An arginine projected from a helix of the target, its positive charge lying beside a hydrophobic stretch of valine, leucine and alanine. The target was an SRPBCC family protein from a Candidatus Rokubacteria bacterium, and the binder was a nanobody.

Target sequence: MPPLSHCVTAECAVPARRAYAFLADGLEVGRWALGSFAASKVGRNLFRGRSLFDGTDVLYRPVGDAARLIVDYHVGTKPQALAPRVMARVVPGEATGRDKGSCLVTLVAWRDASMSEARWERLVACHEVEIRLVQALLAEGKGP

Starting nanobody: EVQLVESGGGLVQAGGSLRLSCVASGITHDINVTAWYRQPPGNERDWVATIVEDIIFYADSVKGRFTVSRDNAKNTLYLQMNSLEPEDTATYYCWDFFSRIWGQGTLVTVSS

Predicted complex (target, then binder):
Amino acid sequence: MPPLSHCVTAECAVPARRAYAFLADGLEVGRWALGSFAASKVGRNLFRGRSLFDGTDVLYRPVGDAARLIVDYHVGTKPQALAPRVMARVVPGEATGRDKGSCLVTLVAWRDASMSEARWERLVACHEVEIRLVQALLAEGKGP
Amino acid sequence: EVQLVESGGGLVQAGGSLRLSCVASGITHDINVTAWYRQPPGNERDWVATIVEDIIFYADSVKGRFTVSRDNAKNTLYLQMNSLEPEDTATYYCWDFFSRIWGQGTLVTVSS
């Protein structure tokens, strides 16, 4: 199959709205996103993180839709040229026959046409760990 | 409480080798994301390598010369540094991503 996208899902033992709030919080992104750690706010809904893999700064804007429980992450190096290459989707537990106090969280990435195979494989490996980080962080503490 | 302790730094001539260790204690998670960073004198901290579970990523400047390995029984991450150059002179730190803890650092000096 051509590697145009990657999806990974985990069940989280928190209500969907709490998982959404955590994922939509630009500072909390730095606690689970390996490409954007050490997050700081640098403008209105604009954040800077540091890549764990090359030490470069990355800018991102989490664009949330609370009604649909979706966060689009616009990512780039310049505020005017951010692109929505990553998404988080939250599904309430009861929507899939699970406990109301739980939810499913899916991370999605779409492969940029210029991305090398090695860079794509790194992103995939990171998302597989990041979903576990999200799950663990939600279970340990209170997010927003 | 998580603690990371680096060791193995020292003075070495260009072309030489050193092996650094990062010993972890107090880890309560099985999510293994750890990185090596270095801070050259008077400069900002630079990324060296990251291990994500069993997959290892290297900075271009050290690829082929540096190797990361892990001994899970000892909770120890290693950085084997070969073909050292004066530009590798720095304090080397390990970083645990989940706990957000840095080690204290170990100084490596490469003389020409």
């Amino acid at each position: 199959m051509p590697p145009l996208s990657h999806c990974v899902t985990a069940e989280c033992a928190v209500p969907a709205r709490r998982a959404y709030a955590f994922l939509a919080d630009g500072l909390e992104v730095g606690r689970w996103a390996l490409g954007s750690f050490a997050a700081s706010k640098v403008g209105r809904n604009l954040f800077r993180g540091r890549s764990l893999f090359d030490g470069t700064d990355v800018l991102y804007r989490p664009v949330g839709d609370a009604a649909r429980l979706i966060v689009d992450y616009h990512v780039g190096t310049k505020p005017q040229a951010l692109a929505p290459r990553v998404m988080a989707r939250v599904v309430p537990g009861e929507a899939t026959g699970r406990d109301k106090g739980s939810c499913l969280v899916t991370l999605v990435a779409w492969r940029d046409a210029s991305m090398s195979e090695a860079r794509w494989e790194r992103l995939v490996a990171c998302h597989e760990v990041e979903i576990r980080l999200v799950q663990a962080l939600l279970a340990e503490g209170k997010g927003p | 409480e998580v603690q990371l302790v680096e060791s193995g730094g020292g003075l070495v001539q260009a072309g030489g080798s050193l092996r650094l260790s990062c010993v972890a204690s107090g880890i309560t998670h099985d999510i293994n994301v750890t990185a090596w960073y270095r801070q050259p004198p008077g400069n900002e901290r630079d990324w060296v390598a990251t291990i994500v579970e069993d997959i290892i990523f290297y900075a271009d400047s050290v690829k082929g010369r540096f190797t990361v390995s892990r001994d899970n029984a000892k909770n120890t991450l290693y950085l084997q540094m070969n073909s050292l150059e004066p530009e590798d002179t720095a304090t080397y730190y390990c970083w645990d991503f989940f706990s957000r803890i840095w080690g204290q650092g170990t100084l490596v000096t490469v003389s020409s």

All structures and binding effects here were computed, and only experiments could confirm them. Numbering runs sequentially along each chain, not by an antibody scheme.

That arginine, target Arg132, formed salt bridges with the nanobody's Asp30 in CDR1 and Glu53 in CDR2. Aromatic residues from CDR2, CDR3 and the framework covered nearby helix surfaces and the target's loop residues Leu34, Phe37, Leu52 and Phe53. Each candidate was built on the best design so far, the baseline, and compared with it.

The first candidate combined Phe57Tyr in CDR2 with Arg100Gln in CDR3. Phe57 had rested against target Phe53 and Arg122, while Arg100 had hydrogen-bonded to the backbone of target Gly30. Predicted affinity rose, and both mutations entered the baseline. Tyr57 kept the same partners, whereas Gln100 only grazed the target, so the contacts did not explain the gain.

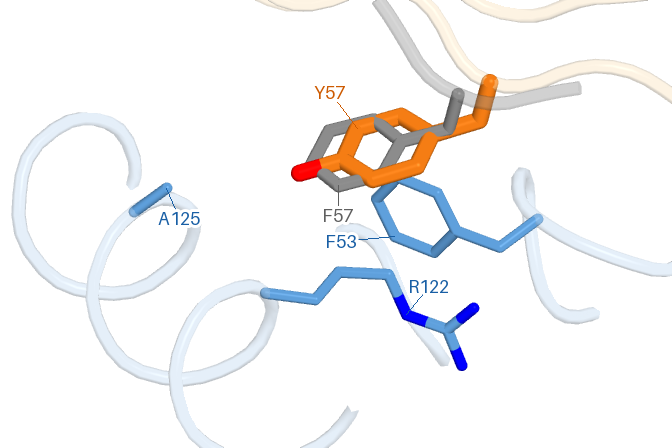
Phe57Tyr is shown with the old side chain in gray, the new one in orange, and target Phe53, Arg122 and Ala125 in blue. These views use one predicted model apiece and draw its polar contacts as dashes; some don't hold up in repeat predictions, and the text doesn't count them.

Glu53Tyr, Tyr57Gln and Gln100Leu came next, replacing an acid paired with target Arg132, the ring against target Phe53 and a glutamine at the edge of the site. The candidate ranked far lower and was dropped. It could not be placed reliably on the target, perhaps because a charge pair and an aromatic contact were removed together.

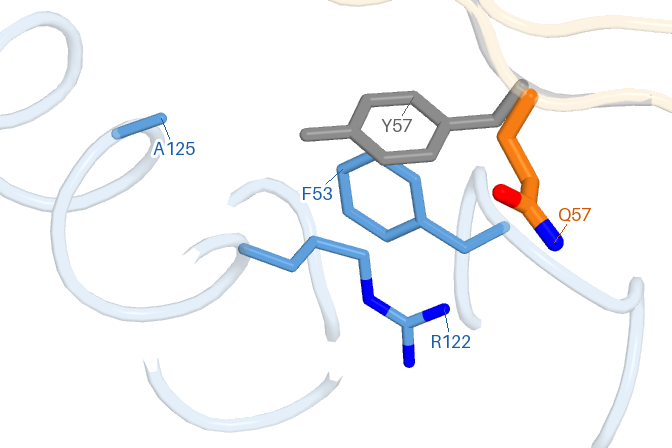
Tyr57Gln, laid onto the earlier design's pose, is shown with target Phe53, Arg122 and Ala125.

Thr34Asn changed a CDR1 residue with no lasting target contact, and Phe97His changed a CDR3 ring that lay across target residues 31 to 34, Phe37, Leu52 and Leu133. This pair came out ahead in the prediction and was kept. His97 covered less of that surface but hydrogen-bonded to the backbone of target Arg31, while binder Tyr37 gained a bond to the backbone of target Ser51. A polar side chain may have suited the exposed backbone, though Asn34 could also have contributed.

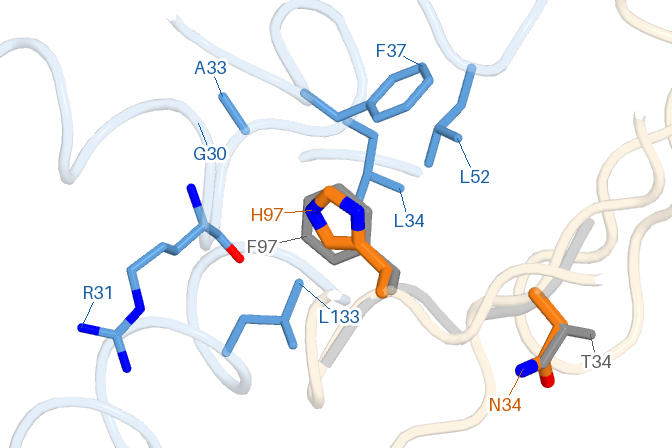
Phe97His and Thr34Asn appear with target Arg31, Leu34, Phe37 and Leu52.

Another candidate carried Ile31Ala in CDR1 and Phe98Arg in CDR3. Ile31 had touched target Arg132 and Leu133, and Phe98 had lain along target Leu133, Ala136, Leu137 and Glu140. It was predicted to bind more weakly, so the baseline stood. Arg98 formed a salt bridge with Glu140, but both positions lost packing, and binder Asp30 lost its bridge to Arg132. The new charge pair apparently did not repay those losses.

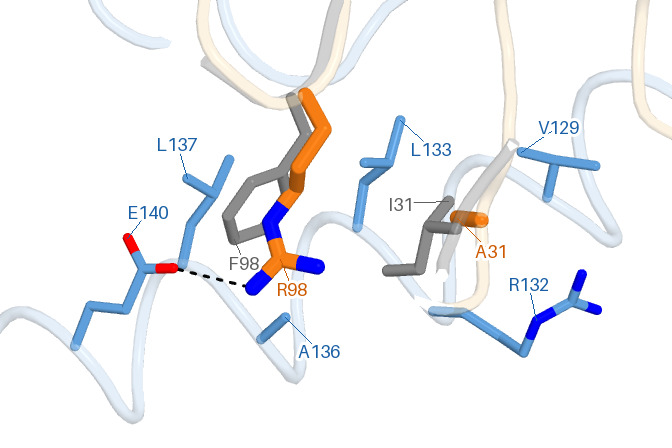
Phe98Arg and Ile31Ala are drawn with target Arg132, Leu133, Leu137 and Glu140.

Ile31Ser, Glu53Ile and Ile55Leu altered two neighbors of target Arg132 and a CDR2 residue that brushed target Ala125. Predicted affinity fell sharply, and the mutations were discarded. Ser31 and Leu55 made only glancing contacts, and Ile53 settled against target Val129. Arg132 lost its salt bridges to both binder positions 30 and 53, a likely cause of the decline.

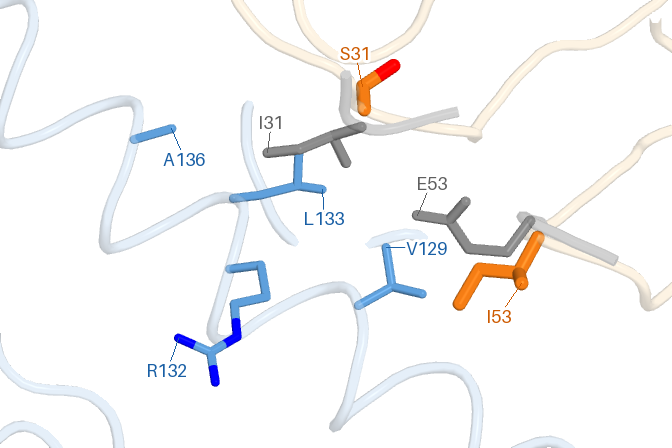
Ile31Ser and Glu53Ile are shown with target Val129, Arg132 and Leu133.

Ile55Val was then paired with Tyr57Asp, changing the light contact with target Ala125 and the ring against target Phe53 and Arg122. By the model, this candidate was much less likely to bind, and it was set aside. Asp57 still touched Phe53 and formed a salt bridge with Arg122, but binder Tyr37 lost its backbone bond. An exposed charge pair, which competes with water, may have been a poor substitute for a broad ring.

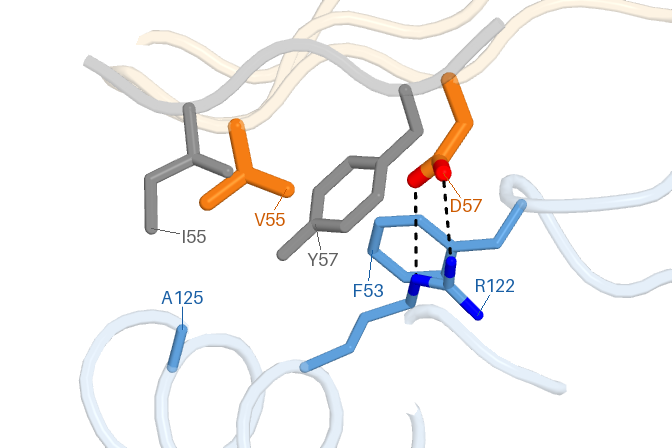
Tyr57Asp and Ile55Val appear with target Phe53, Arg122 and Ala125.

Asp30Pro, Thr50Leu and Tyr57Leu followed. Asp30 had paired with target Arg132, Thr50 in CDR2 had bonded to the backbone of target Leu52, and Tyr57 had met target Phe53 and Arg122. The candidate came out far behind in the prediction and was not kept. Those contacts disappeared, with Leu50 meeting target Val129 instead and Leu57 meeting target Ala125. The new hydrophobic contacts probably could not replace the lost polar bonds and loop packing.

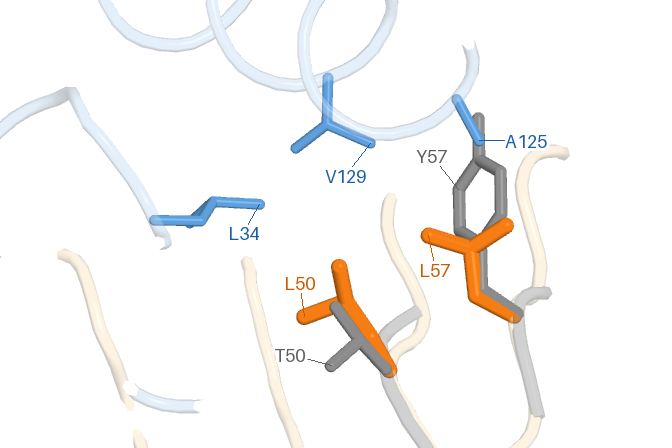
Tyr57Leu and Thr50Leu are shown with target Leu34, Ala125 and Val129, the old binder laid onto the new pose.

The next candidate joined Tyr57Phe, His97Gln and Phe98Leu. Tyr57 had leaned on target Phe53 and Arg122, His97 had bonded to the backbone of target Arg31, and Phe98 had spanned the target helix from Leu133 to Glu140. It was predicted to bind more tightly and became the baseline. Phe57 added target Leu52 and Cys126 to its partners, Gln97 bonded to the backbones of target Gly30 and Arg31, and Leu98 kept the helix's hydrophobic residues without touching Glu140. In the framework, Asp46 gained a salt bridge with target Arg50, and Trp47 met target Phe37. Each new side chain plausibly suited its surroundings better, but none could be credited alone.

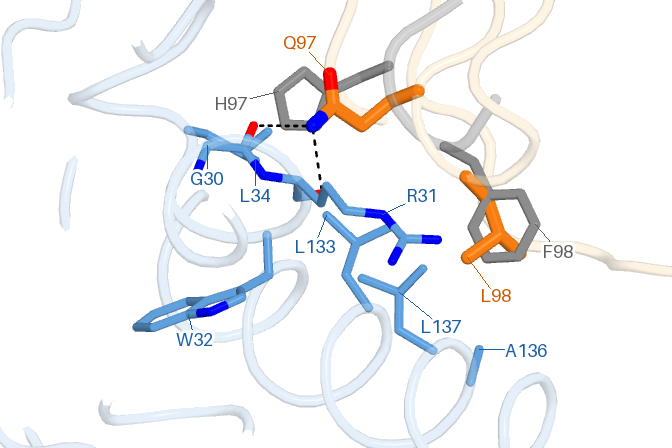
His97Gln and Phe98Leu are drawn with target Gly30, Arg31, Leu133, Ala136 and Leu137.

Asp30Tyr and Ile55Phe put rings in place of an acid paired with target Arg132 and an isoleucine now seated against target Arg122 and Ala125. The result ranked much lower, leaving the baseline unchanged. Tyr30 kept a backbone hydrogen bond to Arg132 but could not form the salt bridge, and Phe55 touched only Ala125. Lost charge pairing and a poorer CDR2 fit may both have mattered.

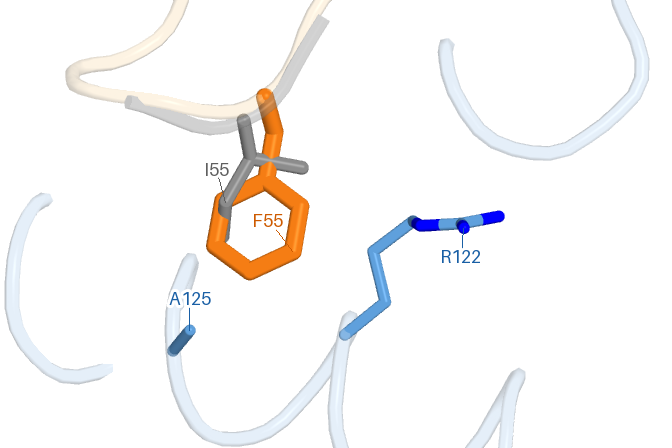
Ile55Phe is shown with target Arg122 and Ala125.

Asp30Gln and Ile31Trp changed adjacent CDR1 residues that together had held target Arg132 and Leu133. Predicted affinity fell steeply, and neither was retained. The nanobody shifted, leaving both new residues without a stable contact. Tryptophan may have been too bulky here, and glutamine offered no charge to hold the loop near the arginine.

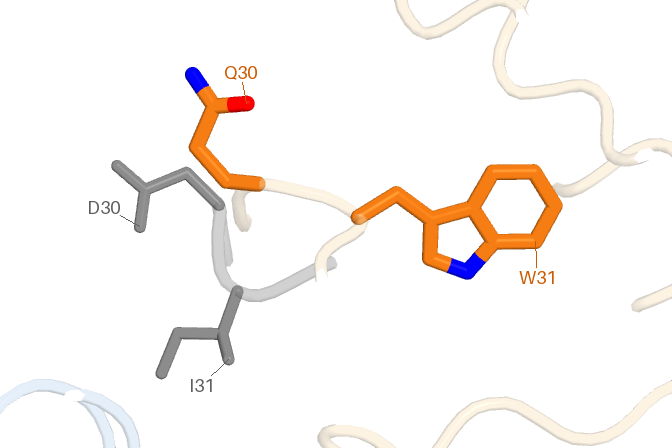
Ile31Trp and Asp30Gln are shown with the old binder laid onto the new pose and no target residue near enough to draw.

Ile56Pro came with Gln97His and Leu98Phe. The backbone of Ile56 in CDR2 had bonded to target Arg122, Gln97 had bonded to target Gly30 and Arg31, and Leu98 had covered target Leu133, Ala136 and Leu137. This candidate ranked lower and was dropped. The hydrogen bonds survived, but His97 exchanged target Leu34 and Leu133 for Arg31 and Phe37, and the recent gains at binder Asp46 and Trp47 vanished. The cost may therefore have lain in how the whole nanobody sat.

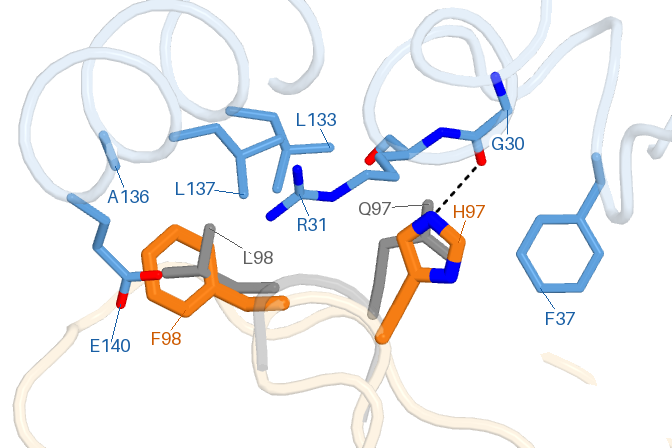
Gln97His and Leu98Phe appear with target Gly30, Arg31, Phe37, Leu133 and Glu140.

Glu53Val and Phe57Tyr altered a salt-bridge partner of target Arg132 and the ring among target Leu52, Phe53, Arg122 and Cys126. Binding was predicted to be far weaker, and the baseline held. Val53 scarcely reached target Val129, and Tyr57 lost Leu52 and Cys126. Because tyrosine had served at position 57 in earlier baselines, the missing acid was the likelier cause.

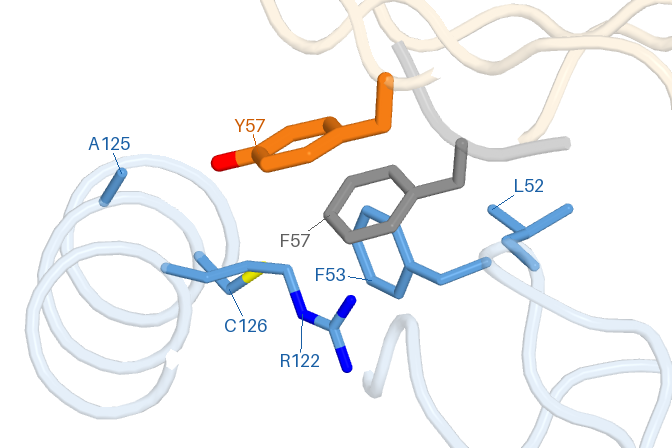
Phe57Tyr is drawn with target Leu52, Phe53, Arg122 and Cys126.

Gln97Glu and Leu98Phe changed the amide bonded to target Gly30 and Arg31 and the leucine on the target helix. The model made this pair much less likely to bind, and it was discarded. Phe98 reached target Glu140 again, while Glu97 touched only target Leu34 and lost the backbone bonds. Unlike glutamine or histidine, charged glutamate cannot donate a side-chain hydrogen bond, which could explain that loss.

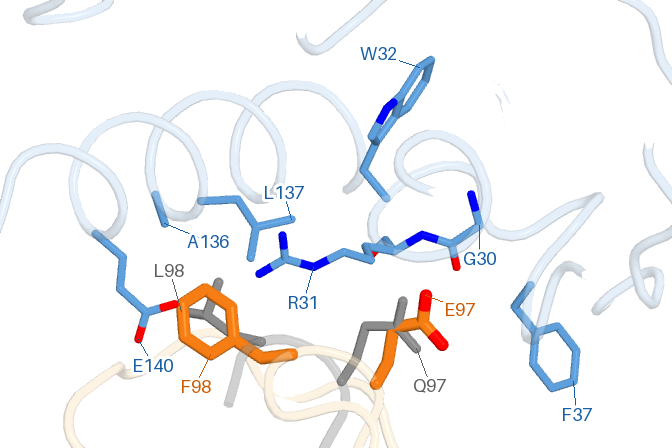
Gln97Glu and Leu98Phe are shown with target Gly30, Arg31, Leu137 and Glu140.

In the binder's CDR2, Asp54Gly changed a residue with no steady partner, and Ile55Thr changed one resting on target Arg122 and Ala125. The candidate finished far behind in the prediction and was rejected. Neither new residue held the target, and binder Asp46 lost its salt bridge. Threonine's smaller hydrophobic surface or glycine's flexibility may have unsettled the loop.

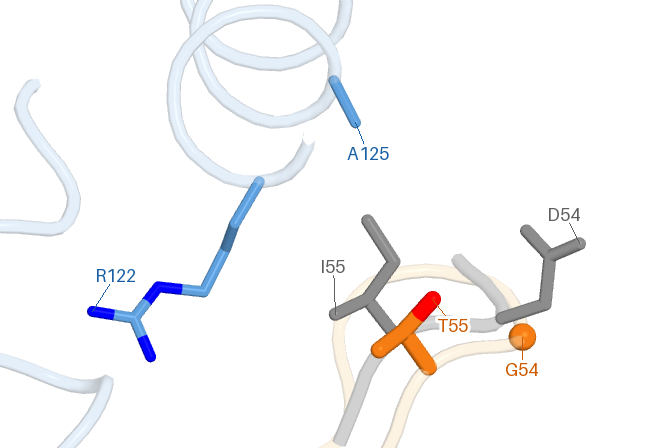
Ile55Thr and Asp54Gly appear with target Arg122 and Ala125.

Ile31Phe and Gln100Glu replaced the side chain against target Arg132 and Leu133 and one that skimmed target Arg31. Predicted affinity dropped a long way, so both were left behind. Phe31 kept the same partners and Glu100 stayed peripheral, but binder Asp30 and Asp46 lost their salt bridges. Alanine, serine and now phenylalanine at position 31 had each accompanied loss of the Asp30 bridge, suggesting that isoleucine helped position its neighbor.

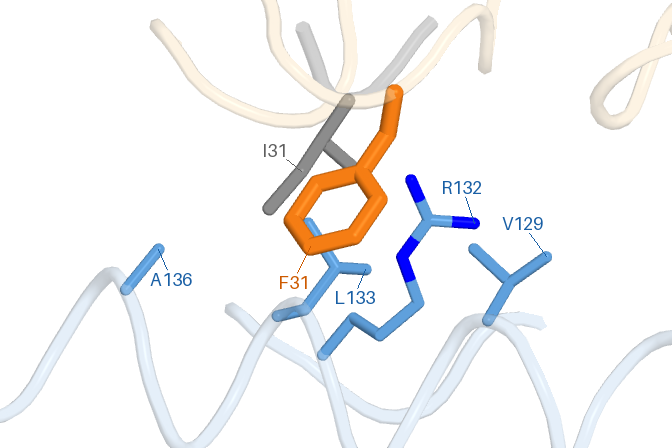
Ile31Phe is drawn with target Val129, Arg132, Leu133 and Ala136.

Glu53Arg, Phe57Val and Gln97Phe altered an acid paired with target Arg132, the ring beside target Leu52 and Phe53, and the amide bonded to target Gly30 and Arg31. This candidate ranked far lower and was not adopted. Arg53 brought a positive charge close to Arg132, Val57 retained only Phe53, and Phe97 packed broadly without hydrogen bonds. Charge repulsion probably compounded the other losses.

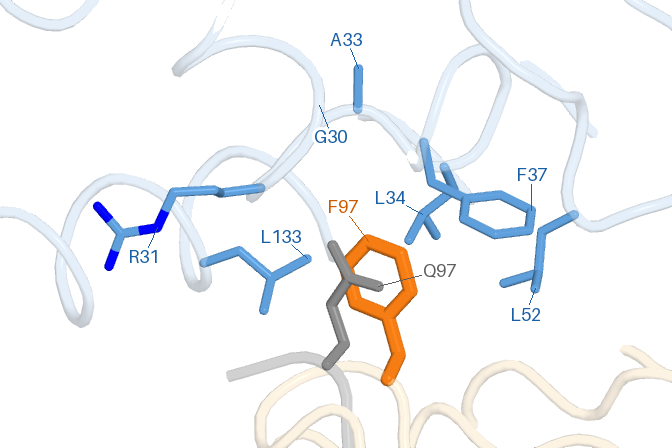
Gln97Phe is shown with target Gly30, Arg31, Leu34, Phe37 and Leu133.

The best design was therefore the eighth candidate, which ranked far higher than the start and had a confidently predicted interface. It carried Thr34Asn, Phe97Gln, Phe98Leu and Arg100Gln, with position 57 restored to phenylalanine.

Final nanobody: EVQLVESGGGLVQAGGSLRLSCVASGITHDINVNAWYRQPPGNERDWVATIVEDIIFYADSVKGRFTVSRDNAKNTLYLQMNSLEPEDTATYYCWDQLSQIWGQGTLVTVSS

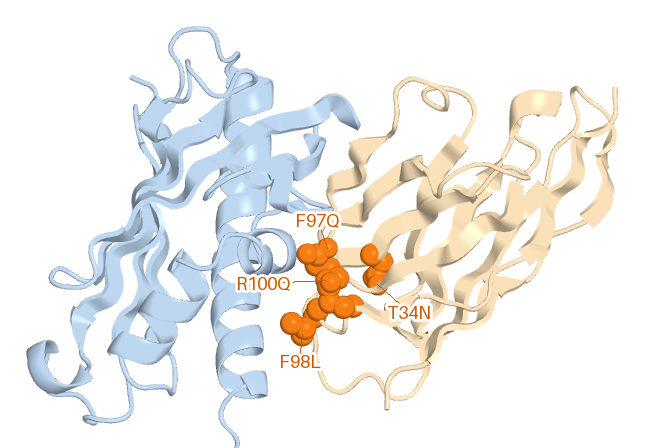
The final complex is shown with the target in pale blue, the binder in pale orange and the side chains that differ from the start as orange spheres.

Since mutations always came in groups, the preferences at single positions remained inferences. The predictions favored acids at binder positions 30 and 53 to pair with target Arg132, with isoleucine alongside at 31. In CDR2 they favored isoleucine at 55 against target Arg122 and Ala125, and an aromatic ring at 57 against target Phe53. In CDR3 they favored a hydrogen-bond donor such as glutamine at 97 for the backbone of target Gly30 and Arg31, and a hydrophobic residue such as leucine at 98 for target Leu133, Ala136 and Leu137. Framework Asp46 and Trp47 supported this arrangement through target Arg50 and Phe37. The predictions disfavored removing or reversing the charges facing Arg132, resizing binder residue 31, placing an acid at 97, and trading hydrophobic packing at 57 or 98 for a new salt bridge.